The target was the ribosomal protein L7/L12 C-terminal domain-containing protein.

Target sequence, possibly a single domain: MGKWFDQAREIERLQRENQRLLALVTQLKACLGEEGLGEEGLGEEVSNVDVFGVSAEERQLVAAGRKVEAIKAYRERTRTDLVTAKNAIDSIS

Starting minibinder sequence: DEEIVKAFKKALEGRDKKKSLKGIDRTISKFTKAAKSAKSPAEKIRILRMQRGILEVIVDFLASP

The two are predicted to dock like this:
Amino acid sequence: MGKWFDQAREIERLQRENQRLLALVTQLKACLGEEGLGEEGLGEEVSNVDVFGVSAEERQLVAAGRKVEAIKAYRERTRTDLVTAKNAIDSIS
Amino acid sequence: DEEIVKAFKKALEGRDKKKSLKGIDRTISKFTKAAKSAKSPAEKIRILRMQRGILEVIVDFLASP
């Protein structure tokens, strides 16, 4: 029974922590000057960080051009629906 | 999850701070969207913990000399 309440408390705690960190990021960006605007694409590699936790094996399948197999492997490993698995694999393609 | 945060840290090494801002913003947005789309509390916690680690790396990167 405590699992549900413990999870809700942990979510709230993490959300508060992340909000504080986001505020700090915003302050640090302001310190860099707004003239930099960040319009060029060199930051694209950082945006490719996989929030869905794609495994090394799935990454290798994608690198080999075997995207459908990577989606199936992700789905089987994580027990997620097809749309979620496709989004996860697309995020690293 | 720790490997993903380490990989993100390595991806930022040597990059120009101002040129990285757009990619940093996109990464933050992806985690925010993923957390909102989580299908279970356990998945949401996992995503939020990863977001915390990513944000800590971003702070260290932007605050570094």

All structures here were computed, as was every judgment of whether a change helped binding, hurt it or left it alone.

We began with two substitutions in the binder, glutamate 3 to proline and leucine 21 to isoleucine. Glu3, in the first helix, had no stable contact with the target, while Leu21, in the second, lay against target Lys29 and Leu32. This variant was predicted to be likely tighter than the starting design, and it became the current lead. Ile21 kept those partners and added target Leu37, and binder Lys18 made new contacts along the same target loop. Pro3 stayed clear of the target. Isoleucine's branched shape may have fitted the loop better, or proline may have steadied the start of its helix.

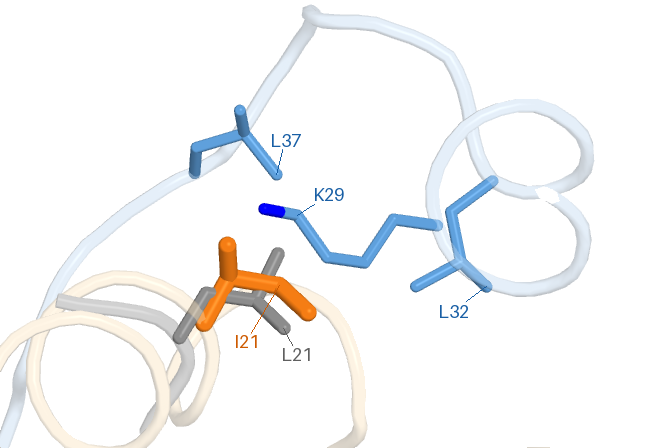
Leucine 21 to isoleucine beside target Lys29, Leu32 and Leu37, with the old side chain gray, the new one orange and target residues blue. In every panel, a dashed line is a polar contact in that particular model; a bond that most other predictions lack is treated as absent in the text.

Next came leucine 55 to methionine, in the binder's third helix, where the leucine touched target Asn18 and Leu21. Set against the current lead, this variant was indistinguishable in predicted binding, and we did not keep it. Methionine rested on target Leu21 and Leu22 instead, apparently trading one adequate hydrophobic fit for another.

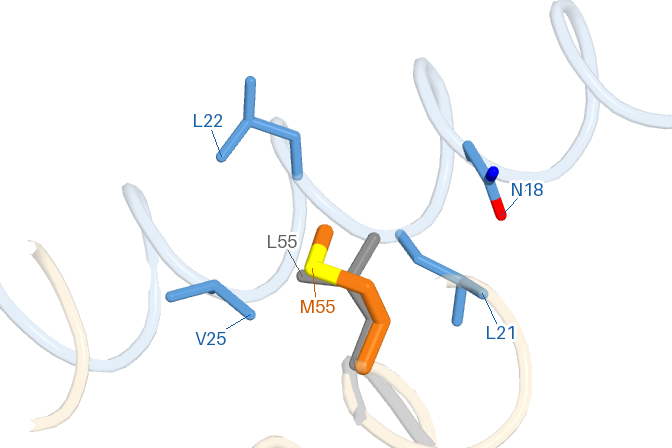
Leucine 55 to methionine, with target Asn18, Leu21, Leu22 and Val25.

Back in the second helix, lysine 22 to arginine altered a residue lying against target Gly38 and Glu39. Computationally, the variant bound comparably to the current lead, which stayed in place. Arginine touched only Glu39, and presumably either long, positive side chain suited this acidic loop.

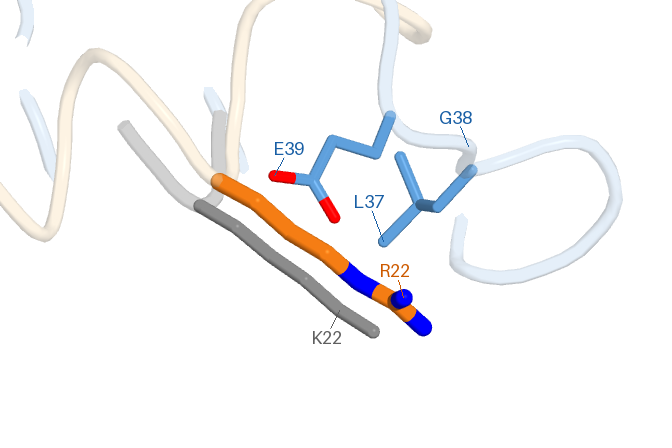
Lysine 22 to arginine, with target Leu37, Gly38 and Glu39.

The same helix then received lysine 18 to arginine and threonine 27 to isoleucine. Lys18 hydrogen-bonded to the target backbone at Leu32, Glu35 and Gly38, while Thr27 only grazed target Val46. With both applied, the hold on the target was expected to persist unchanged, so neither was retained. Arginine preserved the hydrogen bonds, which may explain the tie. Ile27 settled against Val46, but that added hydrophobic contact brought no evident net gain.

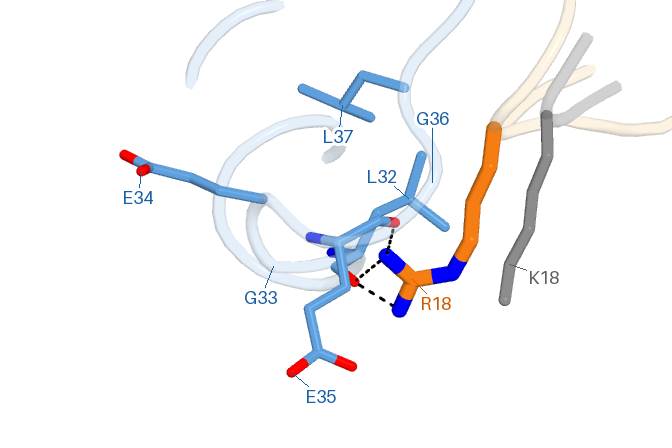
Lysine 18 to arginine, with the target stretch from Leu32 to Leu37.

Phenylalanine 31 to valine shrank a second-helix side chain that rested on target Val51. The prediction put this variant about on par with the current lead, and phenylalanine stayed. Valine made no lasting contact, while binder Val59 picked up target Leu28. The ring seemed dispensable in this design, although shifts elsewhere may have masked its loss.

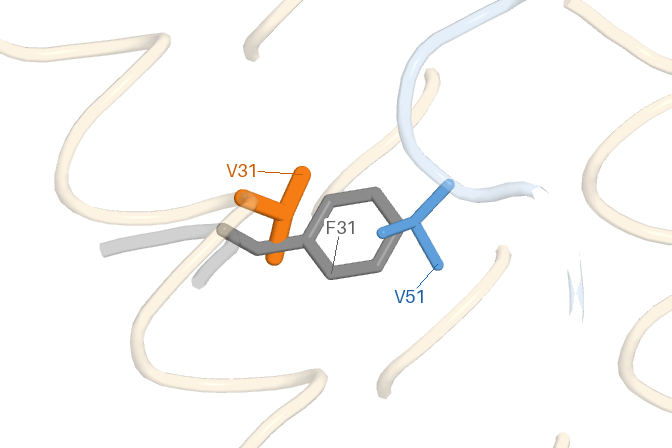
Phenylalanine 31 to valine, with target Val51.

Another variant paired lysine 19 to glutamate with glutamine 51 to leucine. Binder Lys19 touched target Glu40, and binder Gln51, in the third helix, hydrogen-bonded to target Asn18. Against the current lead, predicted binding proved much the same, and we moved on without them. Glu19 hardly reached the acidic loop, perhaps limiting repulsion, and Leu51 still leaned on Asn18 without the hydrogen bond. Neither original interaction looked essential.

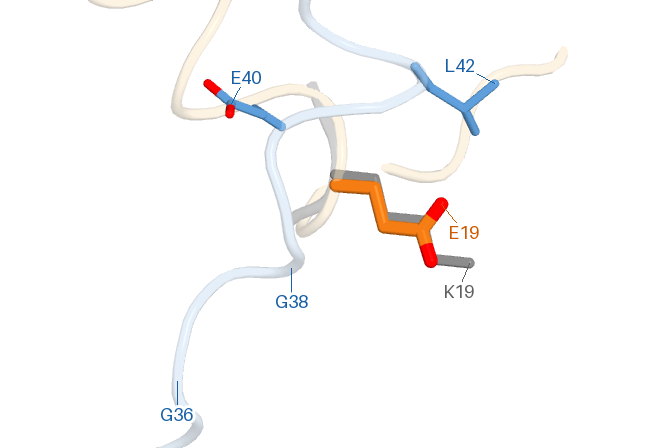
Lysine 19 to glutamate, with target Gly36, Gly38, Glu40 and Leu42.

Then alanine 11 to serine, lysine 19 to leucine, methionine 50 to asparagine and leucine 55 to methionine arrived together. In the binder, Ala11 skimmed target Leu42 and Val46, and Lys19 touched target Glu40. Met50 lay on target Val51, and Leu55 on target Asn18 and Leu21. Computationally, this variant compared favorably with the current lead and replaced it, carrying all four forward.

Ser11 now hydrogen-bonded to the target backbone at Val46, and Asn50 did so at Val51 and Phe52. Leu19 made little contact, Met55 added target Leu22, and binder Pro3 reached target Ser55 and Arg77. Small polar side chains can satisfy exposed backbone groups, a plausible source of the gain, especially as Met55 alone had been neutral. Still, no single substitution could claim the credit.

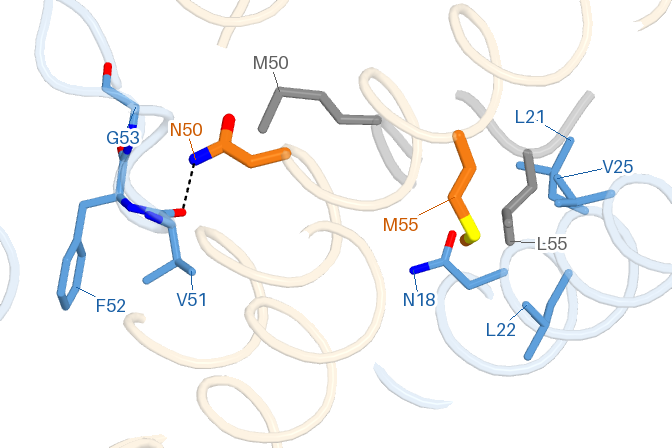
Leucine 55 to methionine and methionine 50 to asparagine, with target Asn18, Leu21, Leu22, Val25, Val51, Phe52 and Gly53.

Leucine 19 to valine followed, at a binder position that just brushed target Glu40 and Gly41. With valine in place, binding was expected to hold steady, and the current lead kept its leucine. Val19 had no persistent partner. Together with the glutamate variant, this suggested a tolerant position at the rim of the interface.

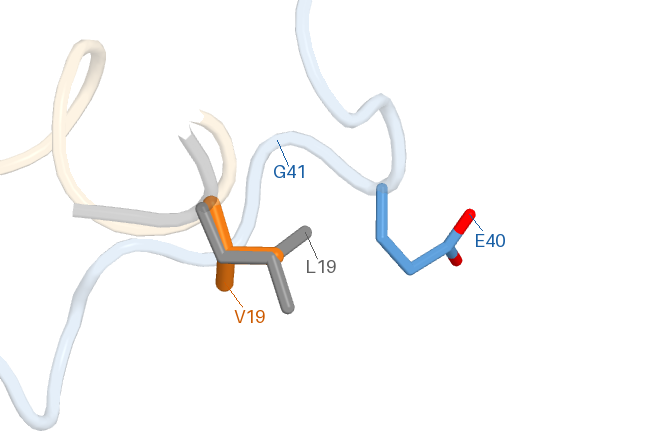
Leucine 19 to valine, with target Glu40 and Gly41.

We then saw lysine 22 to arginine combined with phenylalanine 31 to leucine. In this lead, Lys22 only skirted target Gly41 and Gly43, while Phe31 covered target Val49 and Val51. The model made this variant likely looser than the current lead, and it was dropped. Arg22 remained peripheral, Leu31 reached only Val51, and the binder's first helix lost contacts at Pro3 and Ile4. Arginine 22 and valine 31 had each been tolerated earlier, so the ring may have mattered more once it also covered Val49, though the pairing left that uncertain.

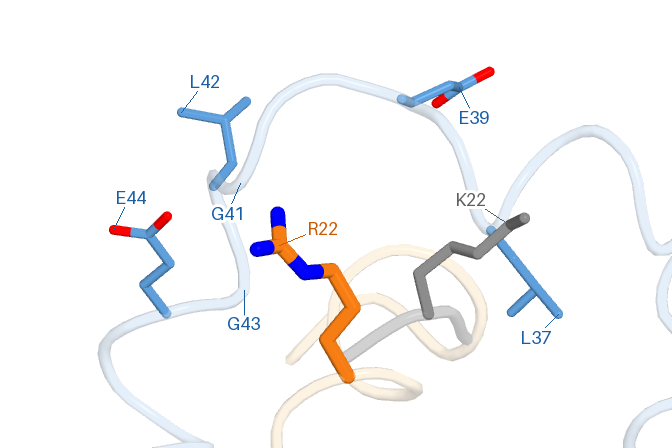
Lysine 22 to arginine, with target Leu37, Glu39 and Gly41 through Glu44.

Leucine 12 to tryptophan and glutamate 56 to tryptophan put bulky rings into the binder's first and third helices. Leu12 had touched target Val46, and Glu56 lay on target Leu21, near the like charge of target Glu17. Beside the current lead, the variant was indistinguishable in computed binding and was not adopted. Trp12 found no regular partner, while Trp56 kept the contact with Leu21. Relief of charge repulsion may have offset the lost packing.

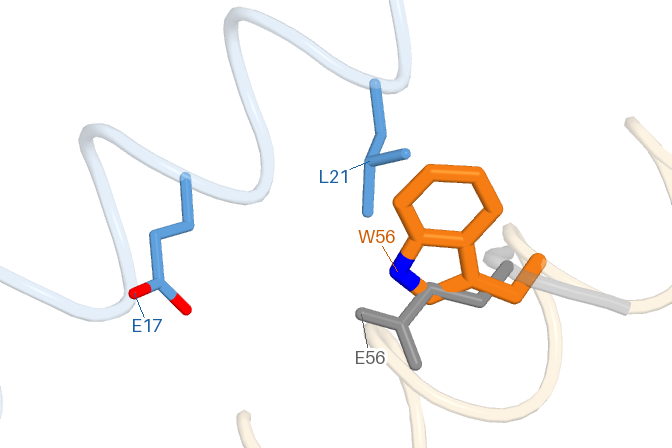
Glutamate 56 to tryptophan, with target Glu17 and Leu21.

The next variant carried serine 20 to aspartate, aspartate 25 to alanine, phenylalanine 31 to histidine and leucine 48 to methionine. Binder Ser20 grazed target Val46, Asp25 formed a salt bridge with target Lys29, and Phe31 covered target Val49 and Val51. Binder Leu48, in the third helix, sat against target Ile11 and Leu14. Computationally, the variant bound far less favorably than the current lead and was discarded. It could not be placed reliably on the target, so its contacts were unknown. Removing a salt bridge while putting a more polar ring against valines might have been costly.

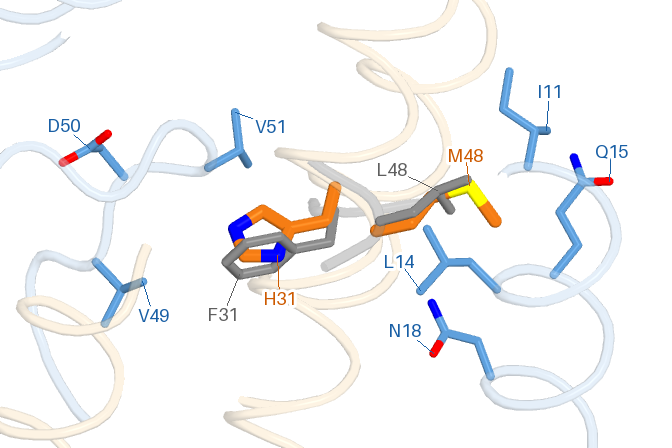
Leucine 48 to methionine and phenylalanine 31 to histidine, overlaid on the earlier design's pose, with target Ile11, Leu14, Gln15, Asn18 and Val49 through Val51.

Isoleucine 4 to alanine trimmed a first-helix side chain that pressed on target Val49 and Gly53. With this substitution, the grip on the target was predicted to strengthen, and the variant became the current lead. Alanine itself made only glancing contact. But binder Arg46, in the third helix, now hydrogen-bonded to target Tyr74 and the backbone of target Phe52, and touched target Thr80. Removing bulk may have let that arginine settle into a better position.

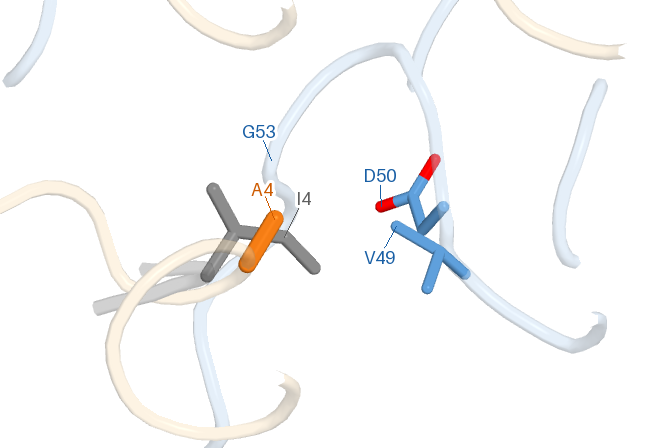
Isoleucine 4 to alanine, with target Val49, Asp50 and Gly53.

In the third helix came glutamate 43 to phenylalanine and arginine 49 to phenylalanine. Glu43 lay against target Phe52 and hydrogen-bonded with target Thr84 and Asn87. Arg49 made a salt bridge to target Glu10 and touched target Leu14. This variant was predicted to be much looser than the current lead, and we set it aside. No trustworthy arrangement of the complex emerged. Phenylalanine's ring can supply neither those side-chain hydrogen bonds nor the charge, so either substitution could have been responsible.

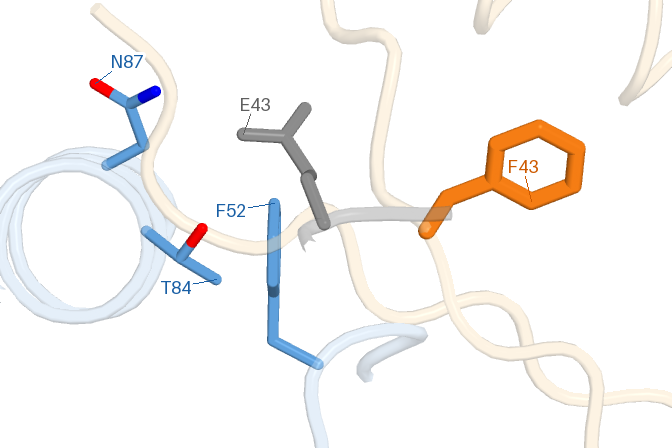
Glutamate 43 to phenylalanine, overlaid on the earlier design's pose, with target Phe52, Thr84 and Asn87.

Serine 20 to valine, isoleucine 24 to leucine, isoleucine 45 to proline and isoleucine 58 to leucine were then tried together. Binder Ser20 and Ile24 merely brushed target Gly38 and Val46, respectively. Ile45 nestled against target Gln7, Glu10 and Ile11, and Ile58 against target Val25. Compared with the current lead, predicted binding was greatly inferior, and none was kept. Val20 stayed marginal and Leu24 gained target Val25 and Lys29, but Pro45 lost Gln7 and Leu58 nearly left Val25. Proline lacks the backbone hydrogen that a helix uses, making it a reasonable but unproven suspect.

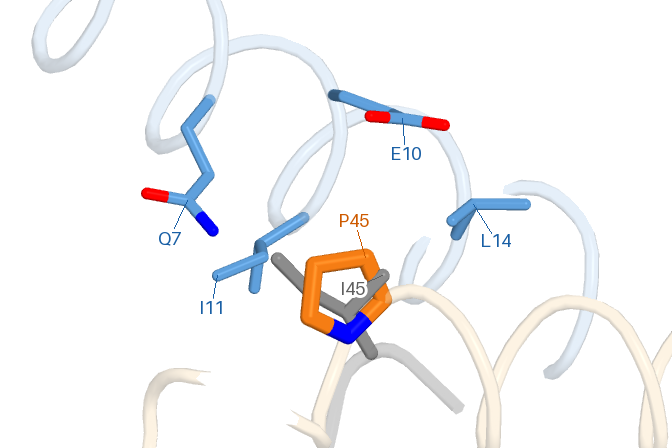
Isoleucine 45 to proline, with the old binder overlaid on the new pose, beside target Gln7, Glu10, Ile11 and Leu14.

Another combination was glutamate 2 to glutamine, alanine 4 to serine, glutamate 43 to arginine and isoleucine 47 to leucine. Binder Glu2 lightly touched target Arg77, and Ala4 skimmed target Val49, Asp50 and Gly53. Glu43 held target Phe52, Thr84 and Asn87, and Ile47 rested on target Val51. Computationally, the variant compared very unfavorably with the current lead, which stood. None of the new residues kept a stable contact, and binder Pro3 lost its partners too. Reversing the charge at position 43 may have helped dislodge this region, although its effect was not isolated.

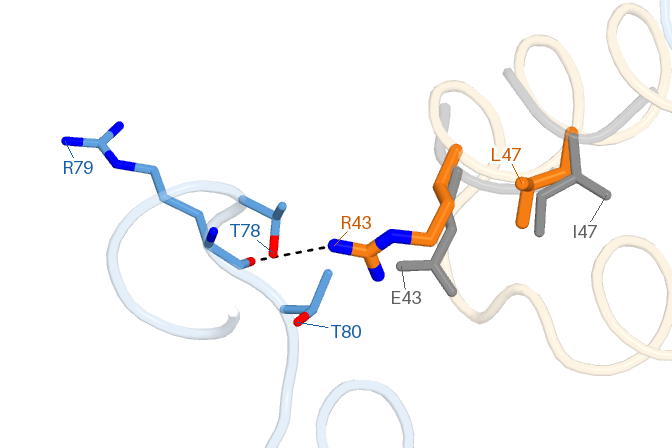
Glutamate 43 to arginine and isoleucine 47 to leucine, with the old binder overlaid on the new pose, beside target Thr78, Arg79 and Thr80.

We turned to leucine 19 to isoleucine, lysine 30 to valine, alanine 42 to aspartate and isoleucine 45 to glycine. Binder Leu19 grazed the target's acidic loop, and Lys30 hydrogen-bonded to the backbone of target Val49. Ala42 lightly met target Gln7, Thr80, Asp81 and Thr84, while Ile45 lay on target Gln7, Glu10 and Ile11. With these applied, binding was expected to weaken sharply, and the current lead remained. Ile19 and Asp42 gained hydrogen bonds, but Asp42 sat near the like charge of target Asp81. Val30 lost lysine's hydrogen bond, Gly45 scarcely touched the target, and binder Arg46 lost its bonds to target Phe52 and Tyr74. Together, these costs probably outweighed the gains.

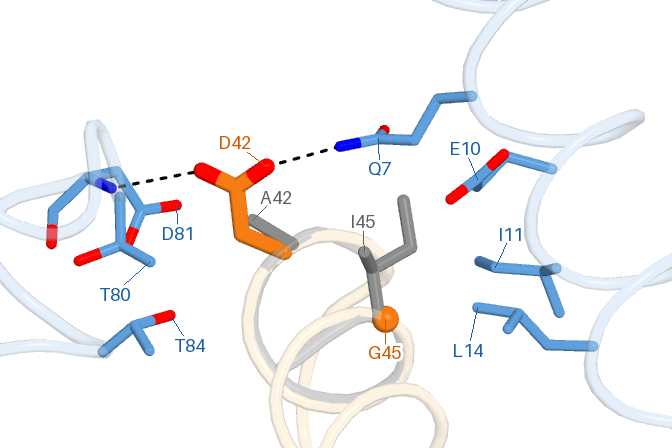
Alanine 42 to aspartate and isoleucine 45 to glycine, with target Gln7, Glu10, Ile11, Leu14, Thr80, Asp81 and Thr84.

The best design overall was therefore the variant that introduced Ala4, which also carried Pro3, Ser11, Leu19, Ile21, Asn50 and Met55. Its interface was modelled with confidence, and its predicted binding was far better than at the start.

Final sequence: DEPAVKAFKKSLEGRDKKLSIKGIDRTISKFTKAAKSAKSPAEKIRILRNQRGIMEVIVDFLASP

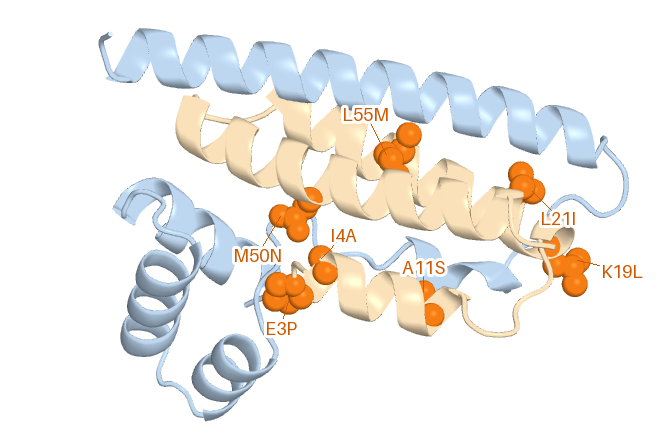
The final complex, with the target pale blue, the binder pale orange and the side chains that differ from the start as orange spheres.

So what did this target want? The predictions favored hydrophobic side chains along its long helix, with binder Ile45 and Leu48 near target Ile11, and binder Met55, Ile58 and Val59 along the stretch from target Leu21 to Leu28. Binder Ile21 reached target Leu32 and Leu37, while Phe8 and Phe31 lay on the target's patch of Val46, Val49 and Val51. Around this packing, the favored design had salt bridges from binder Asp25 to target Lys29 and from binder Arg49 to target Glu10. It also had hydrogen bonds from binder Glu43 to target Asn87, from Arg46 to target Phe52 and Tyr74, and from Asn50 to the target backbone at Val51.

The clearest single preference was for small alanine over isoleucine at binder position 4. Position 19 appeared permissive, and position 55 accepted leucine or methionine. Although these warnings came from combined substitutions, the predictions argued against swapping Glu43 for an aromatic or positive residue, putting proline or glycine at position 45, removing the salt bridges, or placing an acid beside target Asp81.